The nanobody covered a mixed surface on a CENP-V/GFA domain-containing protein, where strands carrying aromatic and aliphatic side chains lay beside loops rich in polar and charged ones.

Target sequence: MSTTEKSYICSCHCGAVKAECLLPDAITVQECNCSMCQKLGFQHIIVPTSRFRLIQGADAITTYTFNTGVAKHTFCSRCGVKPFYTPRSNPDGFSVNLRCLETRPPRVTLEPFDGQNWEQHADSLRHLSE

Starting nanobody: QVQLVESGGGVVQPGRSLRLSCAASGSISSINAMGWYRQAPGKQRELVASIHVDLGLENYADSVKGRFTISRDNSKNTMYLQMNSLKPEDTAVYYCYAIVYGTRGGRFEDGKRYWGQGTQVTVSS

This is the structural model for those sequences.
């Protein structure tokens, strides 16, 4: 879709965990109302695995799962920040927290996503990790 | 360039097990993720399981969670799918895949997805 993609760095607070993702100039960010996302204020940029790489911090990640265990919530084990994770909607990809990008794409559109009724809406997100 | 060769498919009775293998060759040090998709006749291809190389994260479709286990050997050149408690709805062609991150002039670029040829799994009495 976008003709230009640039590299963006996503990091935790202490710097132990860093990842790189490729994003177009215009991104759509999902704001989920589920219990985990409300506690975190997580703003979802969903990317396929081919556009995400871990730069450092594999040994500084704690993984939390609950309910079905499909989502893999990856936190920095030192500072507790969750810069990215594997969401239930896109287990073959990553959700990168907009709040953890060191710089942002110039055009950001925020869209609400009803994660409390996930079963009714999750298919609308599937293409974002393809 | 990565080449993937699946093996281990076959015909089994419900409740039995199979172990699929995927041998990777070529530029295997640049593999970012590996996993399995499956496709039953007349249906869309669906993710079964995946593993991210650097993070060690394993992901499973809801329909196989608790029954299937993905793993890799320490050499990173062979991936396995252990399929326990097989059901008729698991009947499909299973495809190994790998995602290789891309670089151009040292810059991170969109990666490529490589597929194996597929191996048939049939669960019937």
């Amino acid at each position: 879709m976008s003709t230009t993609e640039k590299s963006y760095i996503c990091s935790c607070h202490c710097g132990a965990v860093k990842a790189e993702c490729l994003l177009p100039d215009a991104i759509t960010v999902q704001e989920c109302n589920c219990s985990m996302c409300q506690k975190l204020g997580f703003q979802h940029i969903i990317v396929p695995t081919s556009r995400f790489r871990l730069i450092q911090g594999a040994d500084a990640i704690t993984t939390y799962t609950f309910n079905t265990g499909v989502a893999k919530h990856t936190f920095c084990s030192r500072c507790g920040v969750k810069p990215f994770y594997t969401p239930r909607s896109n287990p073959d990809g990553f959700s990168v927290n907009l709040r953890c990008l060191e710089t942002r794409p110039p055009r950001v559109t925020l869209e609400p996503f009803d994660g409390q009724n996930w079963e009714q809406h999750a298919d609308s997100l599937r293409h974002l990790s393809e | 360039q990565v080449q993937l060769v699946e093996s281990g498919g076959g015909v089994v009775q419900p409740g039995r097990s199979l172990r699929l293998s995927c041998a990777a060759s070529g530029s295997i040090s640049s593999i970012n993720a590996m996993g399995w998709y499956r496709q039953a006749p007349g249906k869309q291809r669906e993710l079964v399981a995946s593993i991210h190389v650097d993070l060690g994260l394993e992901n499973y479709a809801d329909s196989v969670k608790g029954r299937f286990t993905i793993s890799r050997d320490n050499s990173k050149n062979t991936m396995y799918l252990q399929m326990n408690s097989l059901k008729p709805e698991d009947t499909a062609v299973y495809y190994c895949y790998a995602i290789v991150y891309g670089t151009r002039g040292g810059r991170f670029e969109d990666g490529k997805r490589y597929w194996g040829q597929g191996t048939q799994v049939t669960v019937s009495s």

Residues are numbered sequentially along each chain, not by an antibody scheme. Nothing was measured: the structures were predicted, and every effect on binding was a computed judgement of the modelled interface.

At the start, the binder's CDR3 lay along target residues Thr49 to Arg53, and CDR1 reached the backbone of the same stretch. CDR2 met the target's Leu54, Lys72, Phe84 and Phe94, while the framework rested near its Pro91 and Asp92. Each candidate was made from the best design so far and compared with it; all substitutions were in the binder.

## Candidate 1: N32W + F108L

Asn32 in CDR1 hydrogen-bonded to the backbone of target Thr49 and Phe52, and Phe108 in CDR3 lay against target Glu20, Leu22, Arg51, Phe52 and Arg53. With N32W + F108L, predicted affinity fell. No reliable binding geometry emerged, so the cause was uncertain: tryptophan may have crowded the backbone, or leucine covered less of the patch than the ring had.

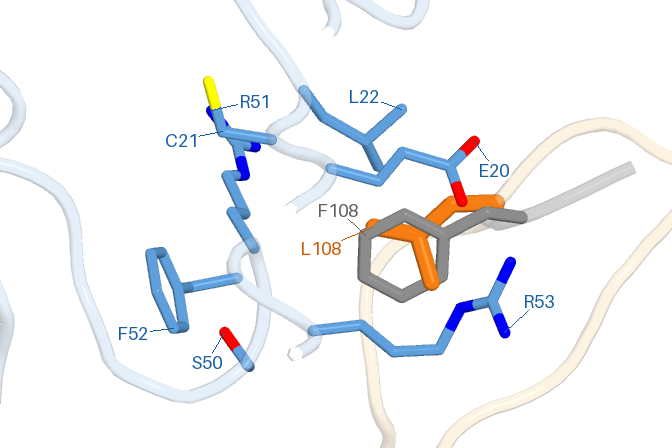
F108L near target Glu20, Leu22 and Arg51 to Arg53, with the old side chain gray, the new one orange and target residues blue. These views use one predicted model apiece and draw its polar contacts as dashes; the text follows the consensus of the predictions, so the two can differ.

## Candidate 2: N32I + F108W

N32I + F108W revisited the same backbone-binding amide and broadly contacting ring. This pair was expected to hurt badly, and the binder could not be placed with confidence. Isoleucine has no side-chain hydrogen bonds to offer and tryptophan needs more room than phenylalanine; either might have been responsible.

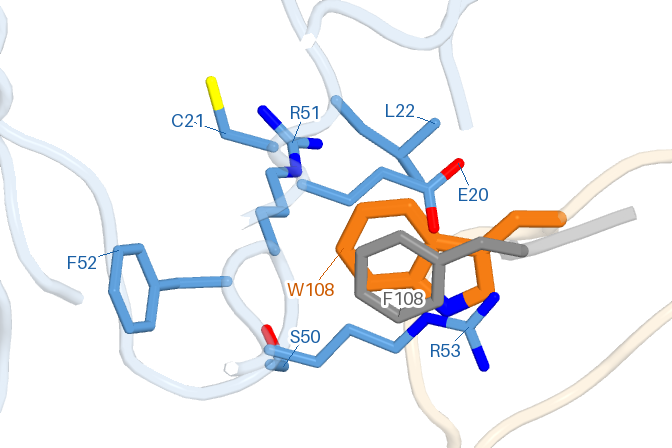
F108W beside target Glu20, Leu22, Arg51, Phe52 and Arg53.

## Candidate 3: L57S + E109Y

Leu57 in CDR2 rested on target Thr63, Lys72 and Thr74, whereas Glu109 in CDR3 only grazed target Leu22 and Ser50. L57S + E109Y lowered predicted affinity and left the pose uncertain. Serine plausibly gave up nonpolar contact with the threonine methyl groups and lysine chain, although the tyrosine could also have contributed.

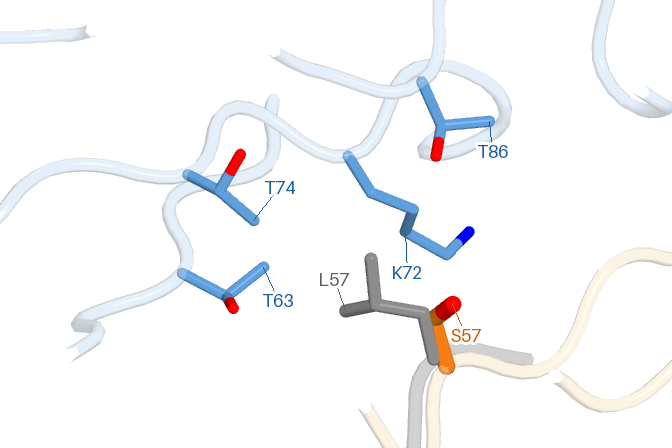
L57S with target Thr63, Lys72, Thr74 and Thr86.

## Candidate 4: E58R + Y101R

E58R + Y101R replaced a CDR2 residue whose backbone hydrogen-bonded to target Lys72 and a CDR3 residue that brushed target Arg53. The combination was expected to hurt. No dependable pose was available, but both arginines brought positive charge toward positive target residues, making repulsion a reasonable guess.

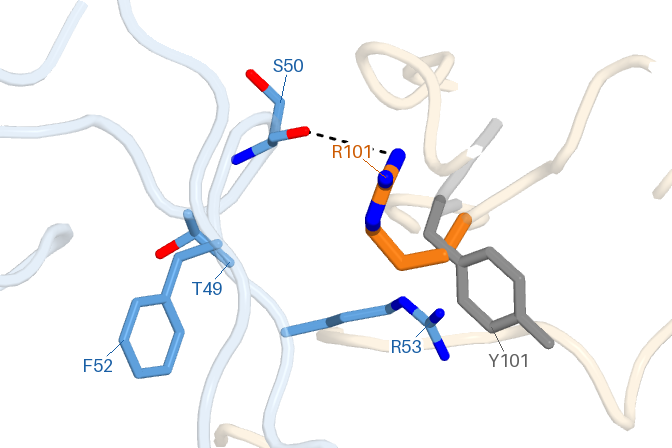
Y101R near target Thr49, Ser50, Phe52 and Arg53.

## Candidate 5: A33L + D54W

Ala33 in CDR1 lightly touched target Thr49, and Asp54 in CDR2 skimmed target Leu54 and Ala58. After A33L + D54W, predicted affinity was essentially unchanged, and the starting design stayed. Both larger side chains remained in marginal contact with the same partners, suggesting that the added bulk found little to cover.

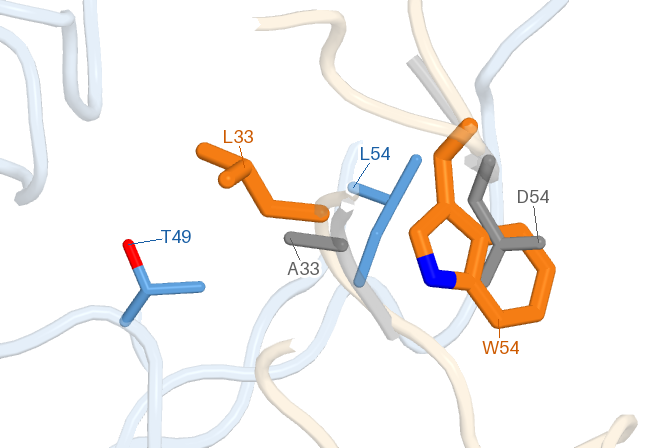
D54W and A33L with target Thr49 and Leu54.

## Candidate 6: N32S + I99H

N32S + I99H shortened the residue bonded to the backbone of target Thr49 and Phe52, and replaced the CDR3 isoleucine lying against target Thr49 and Ser50. Predicted affinity fell steeply, with no trustworthy pose. Serine may have been too short to reach, or the polar histidine ring a poor substitute for branched hydrocarbon.

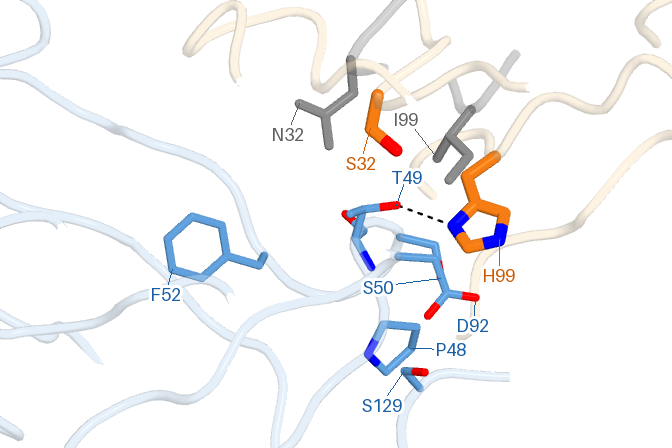
I99H and N32S near target Pro48, Thr49, Ser50 and Phe52.

## Candidate 7: Y101E + R113H

Two CDR3 residues with faint contacts changed in Y101E + R113H: Tyr101 beside target Arg53, and Arg113 beside target Ser129. The pair was expected to hurt severely. The complex could not be modelled confidently, and such slight original contacts did not explain the loss. An acid near target Arg53 was no guarantee of benefit.

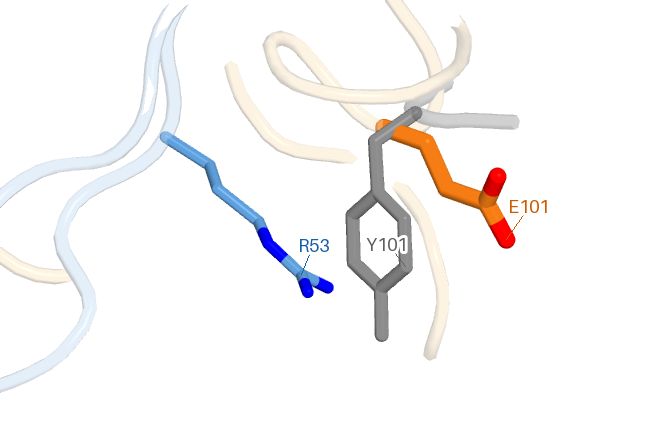
Y101E, laid onto the earlier design's pose, beside target Arg53.

## Candidate 8: Y101Q + D110P

Tyr101 skirted target Arg53. Asp110, also in CDR3, hydrogen-bonded to target Ser50 and lay against target Arg51 in a salt bridge, but sat close to the like charge of target Glu5. With Y101Q + D110P, predicted affinity rose, and both substitutions were carried forward.

Pro110 nestled against target Leu22 and Arg51, and Gln101 lightly touched target Ser50, Phe52 and Arg53. Elsewhere, binder Asn59 gained contact with target Thr86, while binder Asn32 lost its bond to target Thr49. Relief from repulsion may have outweighed the lost salt bridge, though the glutamine's share was unknown.

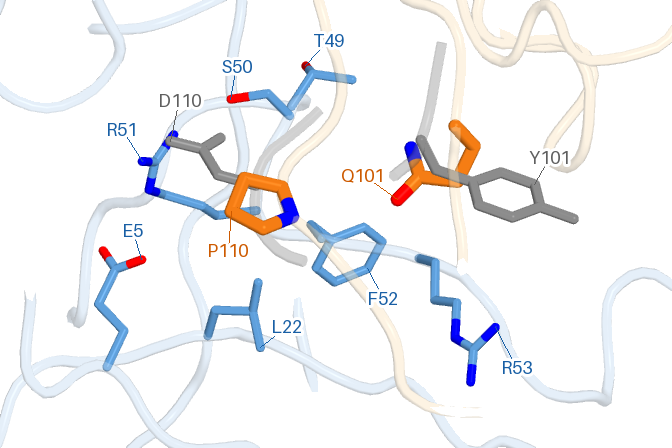
D110P and Y101Q with target Glu5, Leu22 and Thr49 to Arg53.

## Candidate 9: E109T + P110S

Glu109 had only glancing contact with target Leu22 and Ser50, while Pro110 sat against target Leu22 and Arg51. E109T + P110S made no appreciable difference to predicted affinity and was not kept. Thr109 stayed peripheral, and Ser110 merely brushed target Glu5, Leu22, Ser50 and Arg51. Unless the effects cancelled, the proline ring was dispensable, and being uncharged may have mattered more.

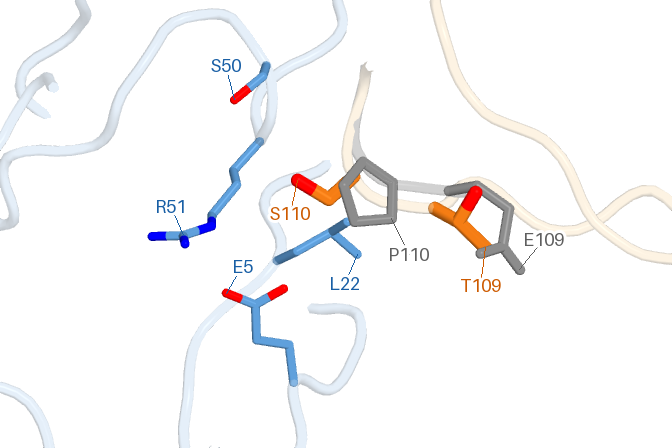
P110S and E109T near target Glu5, Leu22, Ser50 and Arg51.

## Candidate 10: D54E + R113K

Asp54 now leaned on target Leu54, and Arg113 had no persistent partner. D54E + R113K, which preserved both charges, was expected neither to help nor to hurt, and was set aside. Glu54 only skimmed target Leu54 and Ala58, and Lys113 found no steady contact, consistent with modest changes at the rim.

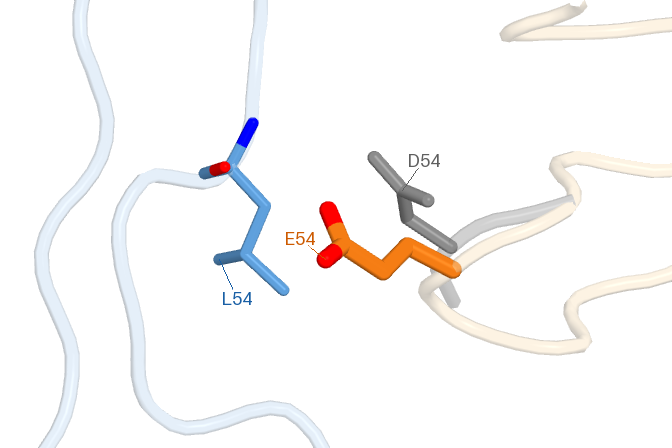
D54E beside target Leu54.

## Candidate 11: L55I + R113L

L55I + R113L altered the CDR2 leucine seated against target Leu54, Phe84 and Phe94, together with the unpartnered Arg113. Predicted affinity fell. Ile55 kept those neighbours and added target Phe52, while Leu113 had no lasting contact, so the contacts did not account for the decline. Isoleucine's branching near the backbone, or the loss of the arginine, might have.

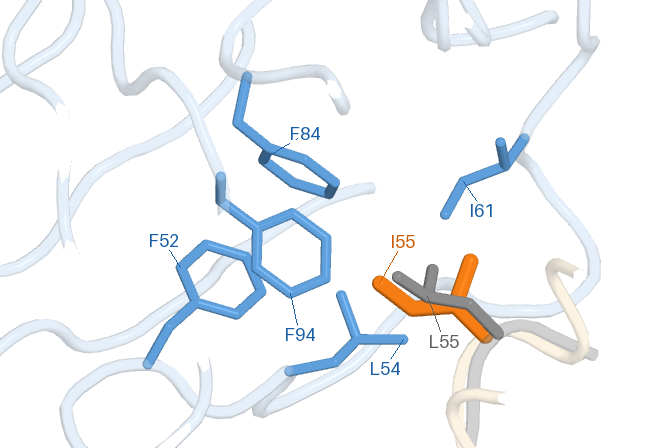
L55I among target Phe52, Leu54, Ile61, Phe84 and Phe94.

## Candidate 12: L55R + Q101L

Leu55 occupied the hydrophobic patch of target Leu54, Phe84 and Phe94, and Gln101 grazed target Ser50, Phe52 and Arg53. A large fall in predicted affinity followed L55R + Q101L, and no convincing pose remained. Burying a charge among nonpolar side chains was a likely cost, though removing the glutamine may have added to it.

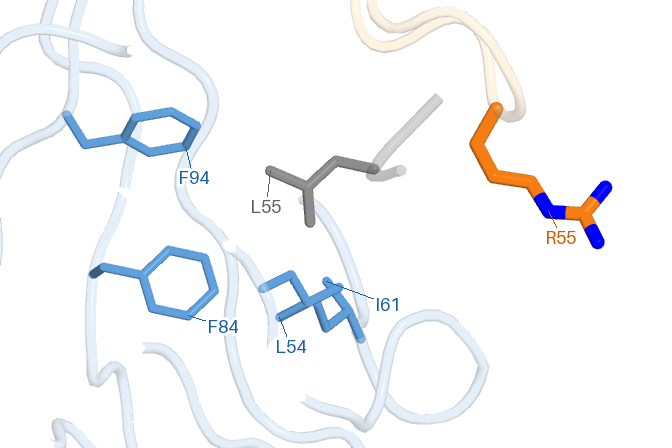
L55R, laid onto the earlier design's pose, with target Leu54, Ile61, Phe84 and Phe94.

## Candidate 13: L55P + N59D

L55P + N59D changed that same leucine and the CDR2 asparagine resting on target Thr86 and Pro91. These substitutions were expected to hurt greatly, and the binder's placement became unreliable. Proline could have distorted the loop and reached less of the hydrophobic patch, while aspartate brought a charge to uncharged neighbours.

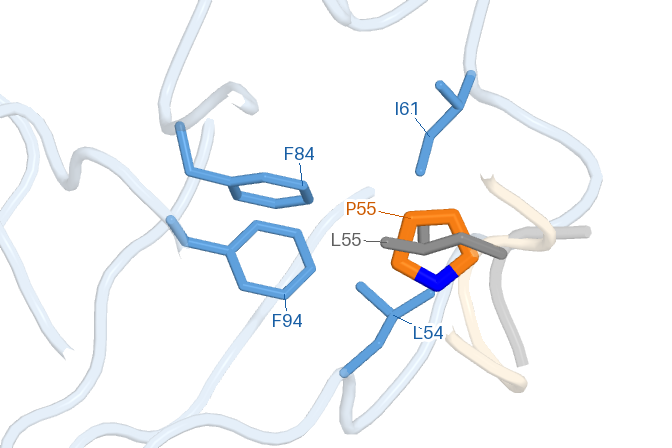
L55P near target Leu54, Ile61, Phe84 and Phe94.

## Candidate 14: D54I + F108Y

Asp54 touched target Leu54, and Phe108 spanned target Glu20, Leu22 and Arg51 to Arg53. With D54I + F108Y, predicted affinity fell sharply and the pose was unresolved. Position 54 had tolerated tryptophan and glutamate, so suspicion fell on tyrosine's extra hydroxyl, although isoleucine might have disturbed CDR2.

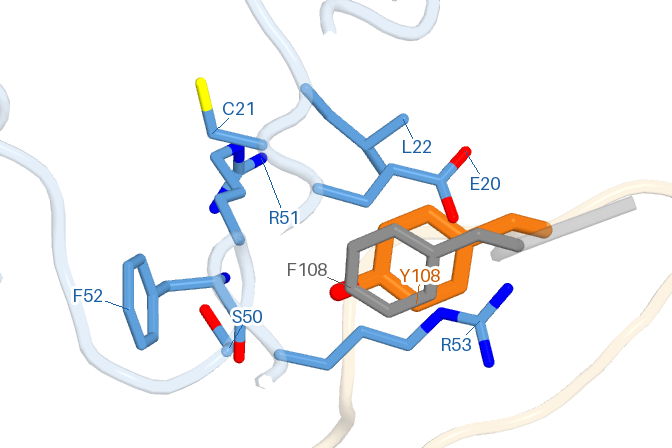
F108Y with target Glu20, Leu22, Arg51, Phe52 and Arg53.

## Candidate 15: H52F + T103F

His52 in CDR2 lay against target Phe94, and Thr103 in CDR3 just reached target Arg53. H52F + T103F was expected to help, and both substitutions joined the best design so far.

The binder's new Phe52 contacted target Thr49, Phe52, Leu54 and Phe94, while binder Leu55 shifted from target Phe84 and Phe94 toward Ala58 and Ile61. Phe103 settled against target Arg53. Fuller coverage of the hydrophobic patch and a favorable ring–arginine contact were both plausible, and could not be separated.

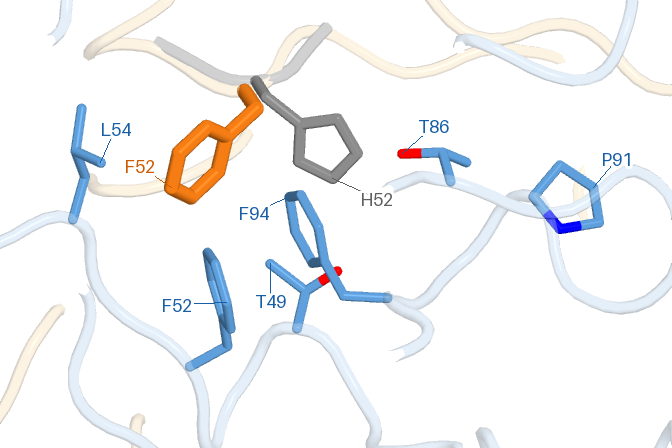
H52F with target Thr49, Phe52, Leu54, Thr86, Pro91 and Phe94.

## Candidate 16: E58Y + G111H

Glu58 by now only brushed target Lys72, and Gly111 in CDR3 shared a backbone-to-backbone hydrogen bond with target Ser50. E58Y + G111H brought predicted affinity down.

Tyr58 remained marginal. His111 kept the backbone bond, pressed against target Ser50 and bonded to the backbone of target Phe52, but binder Asn32 and Phe52 both lost their contacts with target Phe52. The histidine may have displaced its neighbours, or the acid near target Lys72 may have been missed.

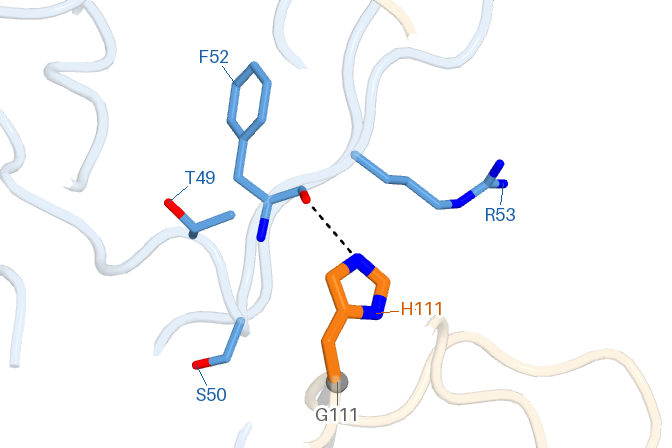
G111H beside target Thr49, Ser50, Phe52 and Arg53.

## Candidate 17: S50M + E109I

The binder's Ser50 in CDR2 scarcely reached target Pro91, and Glu109 skimmed target Leu22 and Ser50. Predicted affinity rose with S50M + E109I, and both were kept.

Met50 lay against target Asp92, as did binder Tyr37 and Phe52. The latter also reached target Thr86, though it and binder Asn32 lost contact with target Phe52. Ile109 stayed peripheral. Methionine may have filled space beside the Asp92 loop, but the isoleucine could have contributed too.

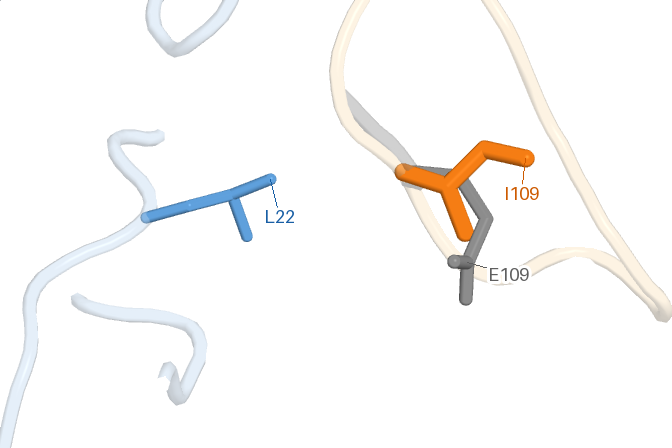
E109I beside target Leu22.

## The overall best

Candidate 17 was the best design, with a confidently modelled interface and predicted affinity far above the start. It carried S50M + H52F + Y101Q + T103F + E109I + D110P.

Final nanobody: QVQLVESGGGVVQPGRSLRLSCAASGSISSINAMGWYRQAPGKQRELVAMIFVDLGLENYADSVKGRFTISRDNSKNTMYLQMNSLKPEDTAVYYCYAIVQGFRGGRFIPGKRYWGQGTQVTVSS

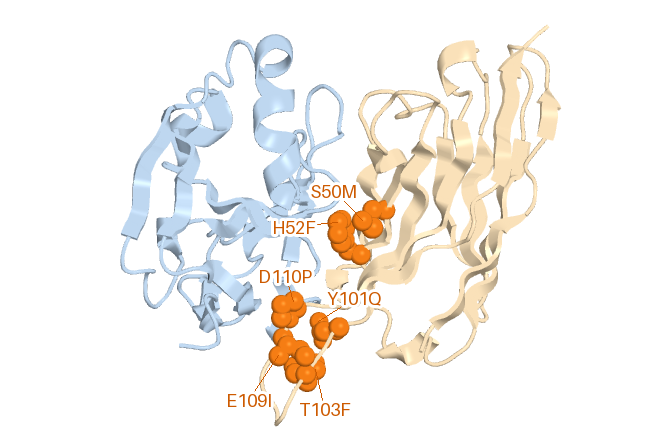
The final complex, with the target pale blue, the binder pale orange and side chains that differ from the start as orange spheres.

## What the predictions favored

Substitutions always came in pairs, so preferences at single positions remained inferences. Over the target's Leu54, Phe84 and Phe94 patch, the predictions favored leucine at binder position 55 with phenylalanine at 52. Around target Pro91 and Asp92, they favored Met50 alongside the binder's original Tyr37, Leu47 and hydrogen-bonding Asn59. Binder Asp62 formed a nearby salt bridge with target Arg88.

Along target Thr49 to Arg53, the favored binder had Ile99 for nonpolar contact, Gln101 and Phe103 against target Arg53, and Gly111 for a backbone bond to target Ser50. Phe108 bridged from this stretch to target Leu22, and a small uncharged residue suited position 110, between target Glu5 and Arg51.

Changes to avoid were those that accompanied predicted losses: replacing binder Leu55 or Phe108, even with close relatives; replacing Asn32, although its hydrogen bonds had gone by the end; and placing a charge at 101. Added bulk at 33 and 54 brought no predicted gain. Overall, the predictions favored well-fitted nonpolar and aromatic contacts over added charge.